Q: A methionine on a strand of the target, the U6 snRNA-associated Sm-like protein LSm3 from Hanseniaspora, lies beneath several side chains of a designed nanobody.

The target sequence is: MSNNHTLDKKKNDLVPLDTLRLNLDMPVTVKLRDCRELRGTLQAFDNHCNLVLSDCVETVFKINDETDKIEILESNESEMLVVRGDNVLLLTT

The starting nanobody is: QVQLVETGGGLVQPGGSLRLSCTASGFSSSYRYMTWYRQAPGKQRELVAVIDLRKGITNYTDSVRGRFTISRDNTKNMVYLQMNSLKPEDTAVYYCNVMGNDSWGQGTQVTVSS

Backbone model:
């Protein structure tokens, strides 16, 4: 995969869903639109790319409006997180 | 095959409560993540809540967190959605499903209106 392909599902709906299927039960990193990053095991997904992740580490970022630097605000662990597909910017494995 | 039956919808005033019920049959014993979705007119179906049927762990989207509670009764193969502090924005047809399943029940209409 040489393209910077996001889970923007509407460009290539079949390809993004197939990529999710291939990564079931595997560690994934999910970047979200609201300045969060999740690392966890992909346990389930649906046709709208909503995700269930287990054994997650959530990293919350803040963008300093004055400096444009990315700062880490906190890191949280969760046994399970649900992710709305419309909040996903990028999924990497 | 998979059969999903949603009940408990109705008309309620803002601030009110409803309890939705879901029965699911025809799934293999390996299904794990039971979900509630909702679809308002003209909008895409959106996820609302998920329960891990094996561990009992739950999670919610931000729009309903603190107001809705998903729960289960394994002795009756029932999953529930308790909806409190209802808002007009919660008006939708509500569906239950197992994550990843493409077959849908008829849903149950929830209307929040004064």
């Amino acid at each position: 995969m040489s393209n910077n392909h996001t889970l923007d599902k509407k460009k290539n709906d079949l390809v993004p869903l197939d990529t999710l299927r291939l990564n079931l039960d595997m560690p994934v990193t999910v970047k979200l639109r609201d300045c969060r990053e999740l690392r966890g095991t992909l346990q389930a997904f649906d046709n709208h790319c909503n995700l269930v992740l287990s054994d997650c580490v959530e990293t919350v970022f803040k963008i300093n409006d004055e400096t444009d630097k990315i700062e880490i605000l906190e890191s949280n662990e969760s046994e399970m997180l649900v992710v709305r597909g419309d909040n996903v910017l990028l999924l990497t494995t | 095959q998979v059969q999903l039956v949603e009940t408990g919808g109705g008309l309620v005033q803002p601030g009110g409560s409803l309890r939705l019920s879901c029965t699911a049959s025809g799934f293999s014993s390996s299904y794990r993540y039971m979900t509630w979705y909702r679809q308002a007119p003209g909008k895409q179906r959106e996820l609302v809540a998920v329960i891990d049927l094996r561990k009992g762990i739950t999670n919610y989207t931000d729009s309903v967190r603190g107001r809705f509670t998903i729960s289960r009764d394994n002795t009756k193969n029932m999953v529930y959605l308790q909806m409190n502090s209802l808002k007009p924005e919660d008006t939708a047809v509500y569906y239950c499903n197992v994550m990843g399943n493409d077959s849908w029940g008829q849903g149950t209409q929830v209307t929040v209106s004064s």

With residues numbered sequentially along each chain, rather than by an antibody scheme, how do the two meet?

A: The methionine is the target's M80, touched by the nanobody's Y33, V50, I57 and N59. The nanobody's M99, in CDR3, lies on the target's A44, F45, N50, L51 and V52, and its framework adds polar contacts. All structures and binding effects here are computed, and none has been checked by experiment.

Q: What does the nanobody mutation I57F do?

A: It is predicted to be neutral. In CDR2, phenylalanine rests on the target's E79 and M80 as isoleucine does, so the ring finds no new partner. The starting design remains the running best.

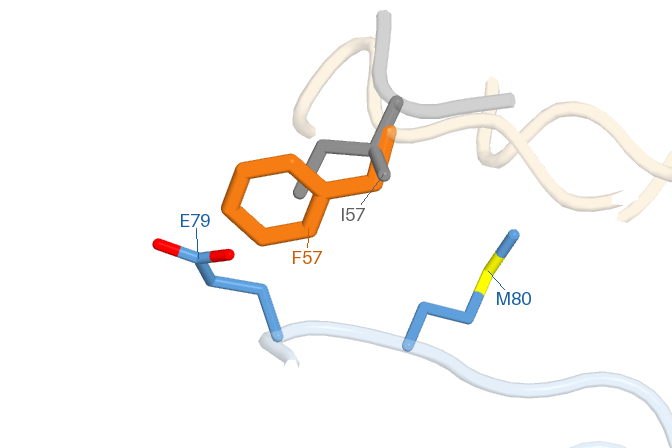
I57F beside the target's E79 and M80, with the old side chain gray, the new one orange and target residues blue. Dashes in these pictures mark polar contacts in a single prediction; the discussion ignores those that don't recur across predictions.

Q: And Y33L, in CDR1?

A: Computed binding goes down sharply. The tyrosine covers the target's Q43, A44, V52 and M80, whereas the leucine variant has no reliable docking arrangement. Leucine is also hydrophobic, but probably cannot replace a broad, flat ring on this patch.

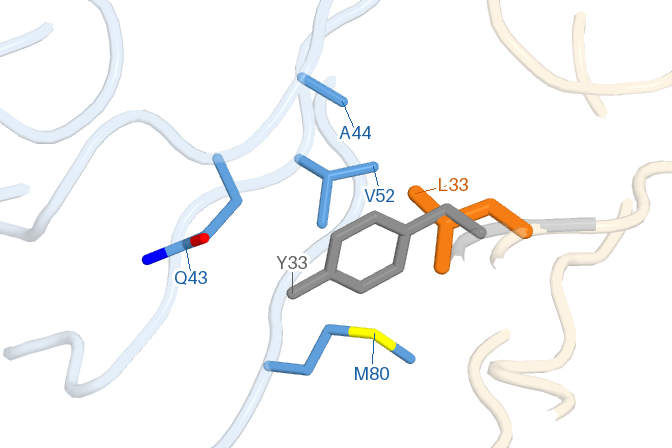
Y33L with the target's Q43, A44, V52 and M80.

Q: How about Y33H, T58I and G100Y together?

A: That is a large predicted loss, and the complex cannot be modeled with confidence. The nanobody's T58 and G100 only graze the target to begin with. Histidine's smaller, more polar ring may suit position 33 poorly, but the blame cannot be separated.

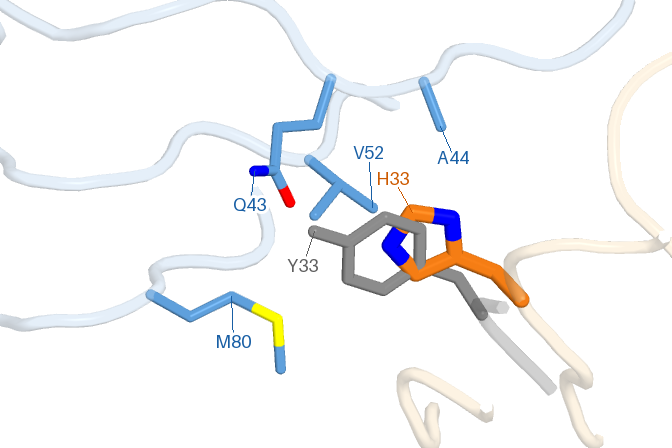
Y33H with the target's Q43, A44, V52 and M80.

Q: What happens with Y33F, I57G and M99L?

A: Computed binding goes down. Phenylalanine keeps the tyrosine's partners, but glycine gives up the target's E79 and hardly reaches M80. Leucine at 99 keeps the target's A44, F45 and V52 while losing N50 and L51. The thinner packing at 57 and 99 is a plausible cause.

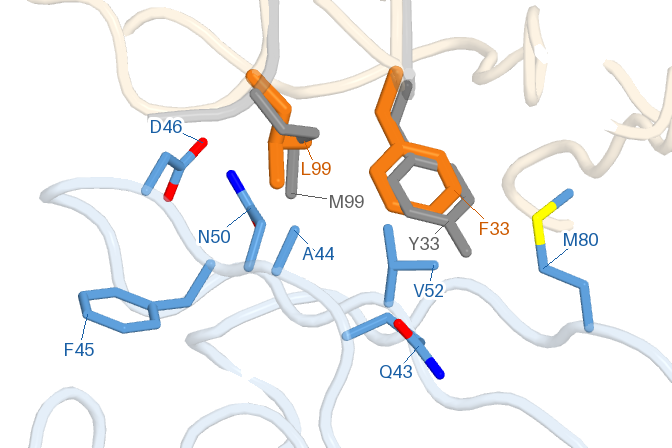
M99L and Y33F with target residues including A44, F45, N50, V52 and M80.

Q: Suppose Y33L is combined with I57F and G100E?

A: The combination is predicted to be severely damaging, and again no dependable pose emerges. Y33L does as much by itself, so this says little about the glutamate, except that neither added mutation rescues the leucine.

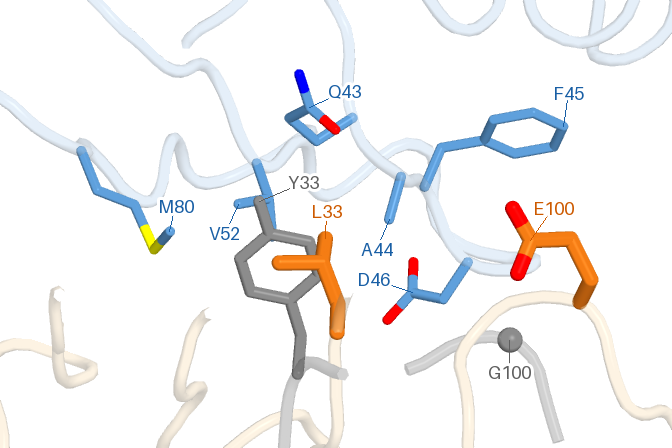
Y33L and G100E with the target's Q43, A44, F45, D46, V52 and M80.

Q: What about Y33Q, G100S and D102T?

A: They bring a large predicted loss, and the nanobody shifts. Glutamine hydrogen-bonds to the backbone of the target's Q43 instead of covering the patch, serine brushes the target's L24, and threonine loses the aspartate's hydrogen bond to the target's N47. The framework forms new contacts, but its Y37 loses a hydrogen bond to the target's D46, and its E46 a salt bridge to the target's R84. The replacements apparently do not compensate.

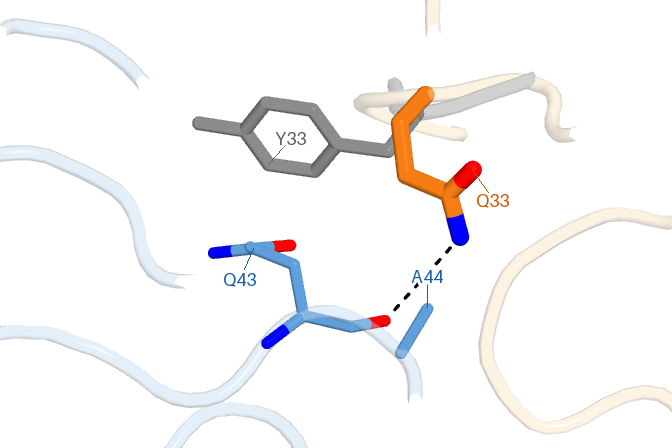
Y33Q near the target's Q43 and A44, with the old binder laid onto the new pose.

Q: And Y33E with D52S and D102S?

A: Computed binding falls steeply, leaving no trustworthy pose. Glutamate would put a charge on a largely nonpolar patch, which is usually costly. The variant also removes the aspartate that bonds to the target's N47 and another that skims its M80, so the cause is uncertain.

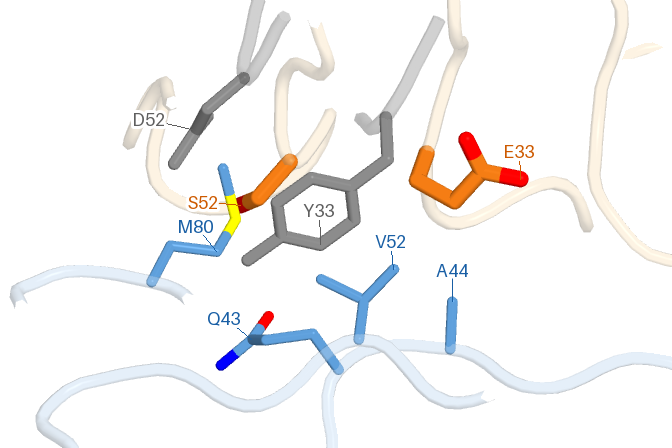
Y33E and D52S with the target's Q43, A44, V52 and M80.

Q: What does G100I do alone?

A: It is predicted to be deleterious. Isoleucine packs against the target's F45 and D46, which glycine only brushes, so the added contact does not explain the result. CDR3 may need glycine's backbone freedom, or the room it leaves.

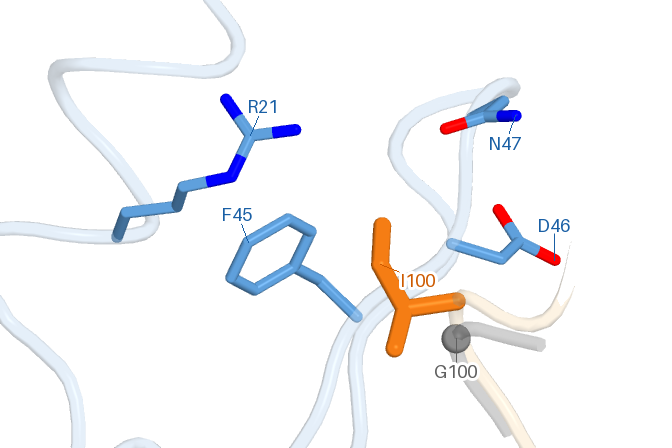
G100I with the target's R21, F45, D46 and N47.

Q: How do Y33F, G56D and N59G fare?

A: They give a predicted gain and become the running best. Phenylalanine lies on the target's Q43, A44 and V52, and position 56 has no stable target contact before or after. In CDR2, glycine gives up the asparagine's hydrogen bond to the backbone of the target's M80 and its packing on V82. The contacts do not account for the gain, and this variant alone cannot assign credit.

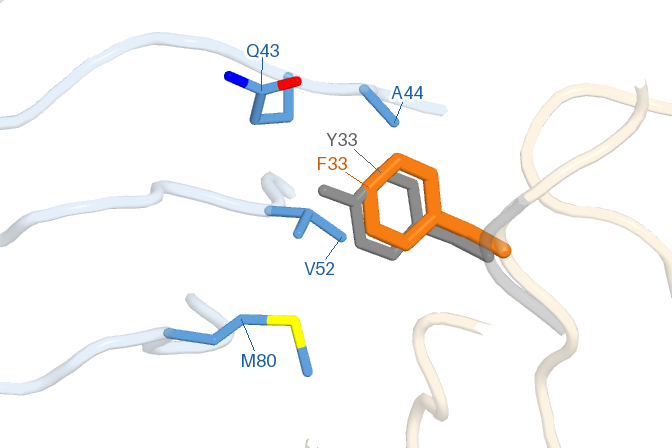
Y33F with the target's Q43, A44, V52 and M80.

Q: On that background, what about I57Y?

A: It is predicted to be advantageous and is carried into the running best. Tyrosine lies on the target's E79 and M80, just as isoleucine does. A ring with a polar tip could suit this half-charged, half-greasy spot, but the unchanged partners leave the reason open.

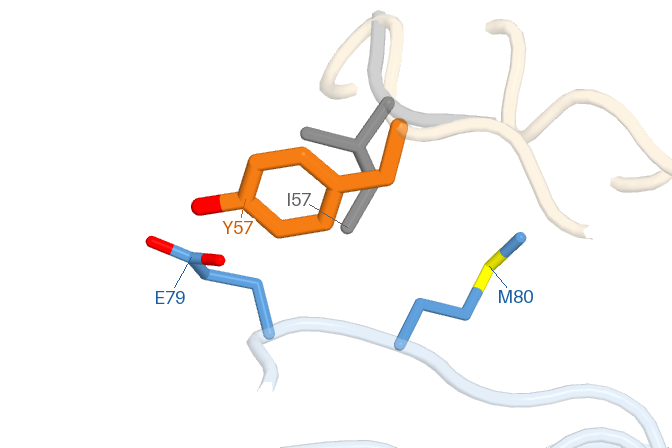
I57Y beside the target's E79 and M80.

Q: And Y57L?

A: The swap is predicted to be tolerated, with essentially no change. Leucine also packs on the target's E79 and M80, so a ring seems unnecessary here. The running best keeps tyrosine.

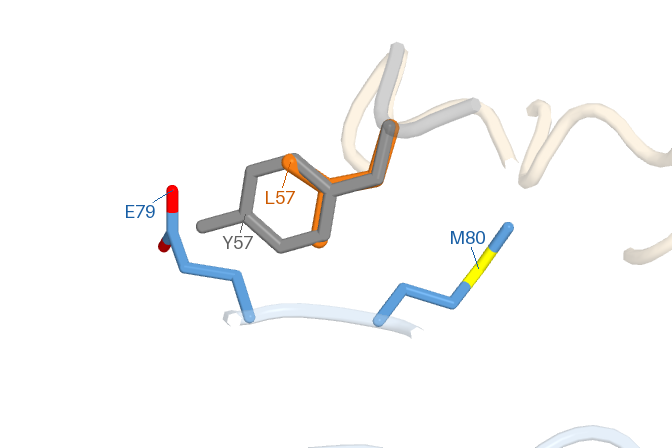
Y57L beside the target's E79 and M80.

Q: What comes of G100H?

A: Computed binding goes down. Histidine packs on the target's F45 and hydrogen-bonds to its backbone, but the nanobody's neighboring M99 loses the target's N50 and V52. As with isoleucine, more contact at 100 does not help, perhaps because a bulky side chain disturbs how the loop sits.

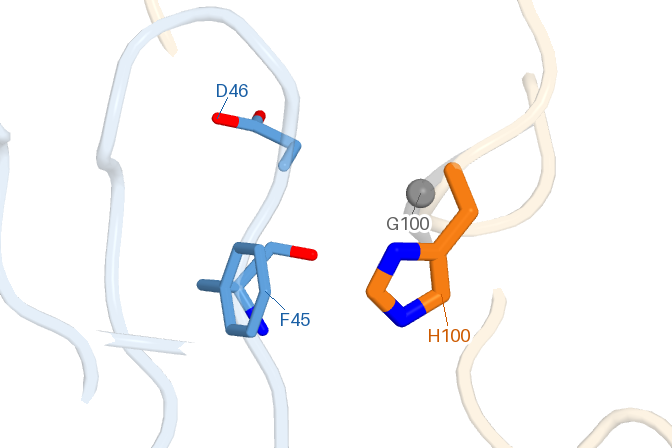
G100H with the target's F45 and D46.

Q: What is the effect of F33L?

A: It is a predicted loss. Phenylalanine in the running best covers the target's Q43, A44, V52 and M80, while leucine just grazes Q43 and A44. The nanobody's T61 also leaves the target's R84, its M99 leaves the target's N50, and its R65 approaches the like-charged target R36. The ring seems to help seat the wider interface.

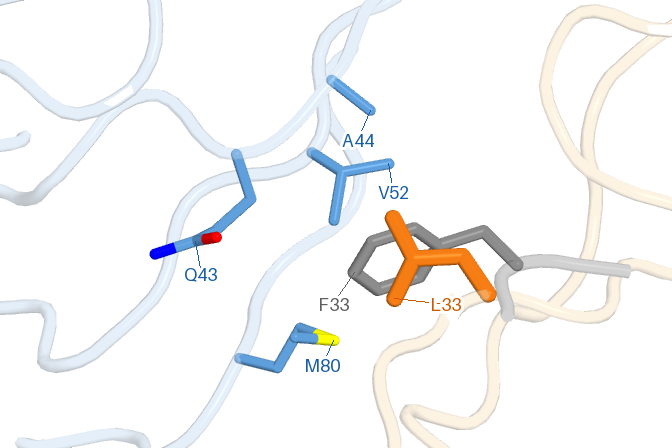
F33L with the target's Q43, A44, V52 and M80.

Q: And F33V?

A: Valine is predicted to be strongly deleterious. It reaches only the target's A44, and is probably too short to span the patch. The nanobody's R32 gains a salt bridge to the target's D25, and its D52 packs on the target's M80, without making up the difference.

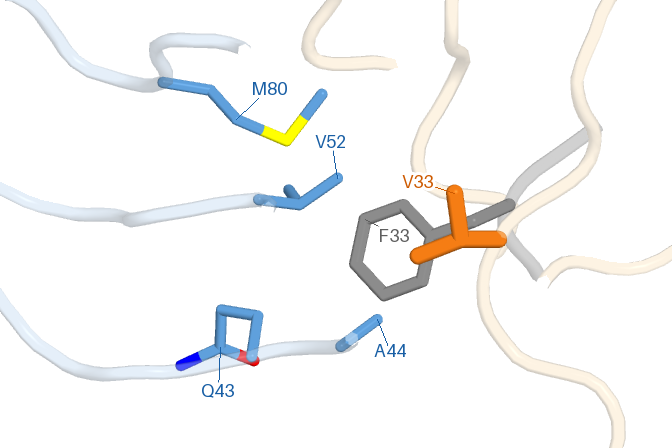
F33V with the target's Q43, A44, V52 and M80.

Q: What if G59N restores the original asparagine?

A: Computed binding drops sharply. Asparagine regains its hydrogen bond to the backbone of the target's M80 and its packing on V82, but the nanobody's V50 loses the target's V52. Glycine may let the surfaces settle closer. This isolates position 59 and suggests that N59G contributes to the earlier predicted gain.

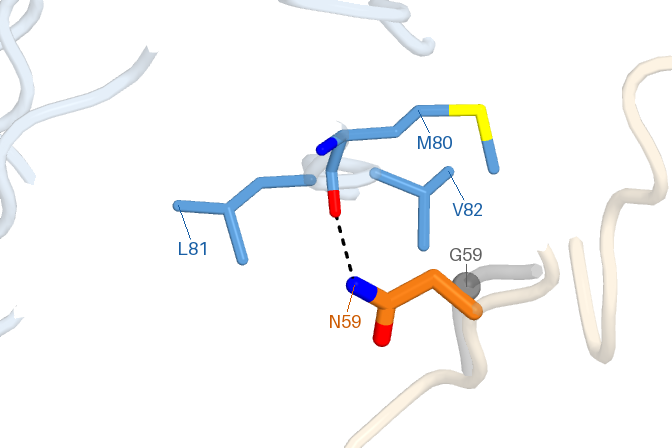
G59N with the target's M80, L81 and V82.

Q: How about R32K, F33Y and Y57P?

A: Together they are predicted to be very damaging. Lysine, like arginine, makes only glancing contact, and tyrosine keeps phenylalanine's partners. Proline holds the target's M80 but loses E79, and could distort the CDR2 backbone. That makes it a suspect, though no variant isolates it.

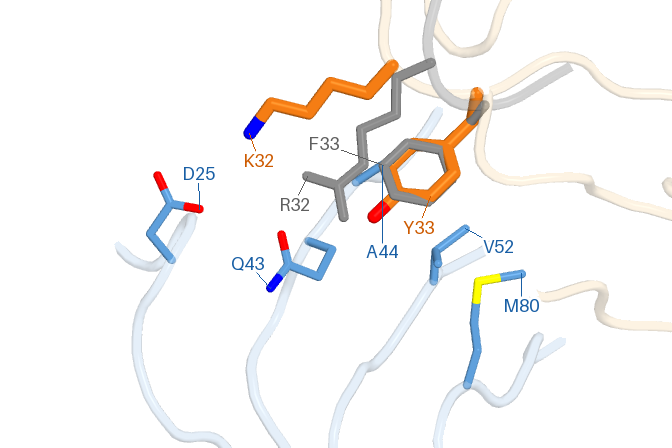
F33Y and R32K with the target's D25, Q43, A44, V52 and M80.

Q: And Y57F?

A: Computed binding stays about level. Phenylalanine keeps the packing on the target's E79 and M80, so the hydroxyl appears dispensable. The running best is unchanged.

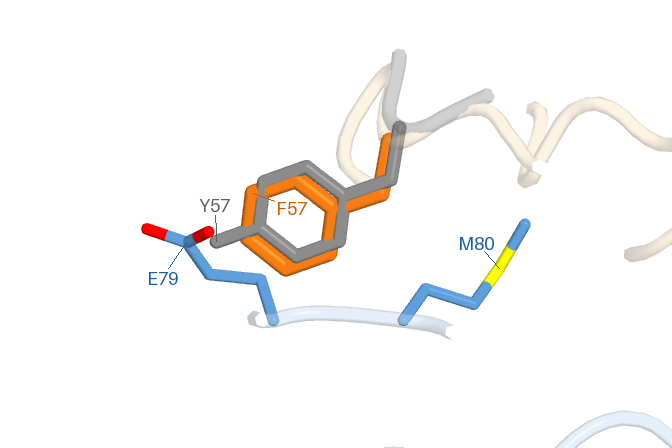
Y57F beside the target's E79 and M80.

Q: Which design comes out best overall?

A: The one carrying Y33F, G56D, I57Y and N59G, which has a confidently modeled interface and a predicted gain over the start.

Its sequence is: QVQLVETGGGLVQPGGSLRLSCTASGFSSSYRFMTWYRQAPGKQRELVAVIDLRKDYTGYTDSVRGRFTISRDNTKNMVYLQMNSLKPEDTAVYYCNVMGNDSWGQGTQVTVSS

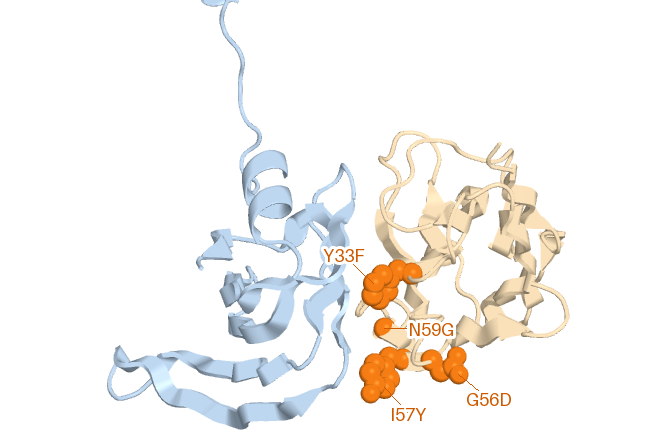
The whole final complex, with the target pale blue, the binder pale orange and side chains that differ from the start as orange spheres.

Q: What does this target want from a binder?

A: The predictions favor a broad aromatic ring at nanobody position 33, phenylalanine or tyrosine, over the target's Q43, A44, V52 and M80. At 57 they favor a substantial side chain on the target's E79 and M80, with tyrosine, phenylalanine and leucine about equal. They prefer glycine at 59 and 100, even over side chains that add contacts. The value of D56 is unresolved.

The best design also keeps M99 across the target's A44, F45, D46, N50 and V52, while the nanobody's L47 and V50 cover the target's V82. Its polar links run from Y37 to the target's D46, from E46 to the target's R84 and from D102 to the target's N47. Its D62 pairs with the target's R36, despite lying near the like-charged D34. None of these positions is varied alone, so their exact needs are less certain.

The predictions argue against leucine or valine at 33, asparagine at 59 and bulk at 100. From combined mutations only, they also disfavor polar or charged replacements at 33 and glycine or proline at 57. On this surface, an extra hydrogen bond is not expected to pay if it costs neighboring hydrophobic packing.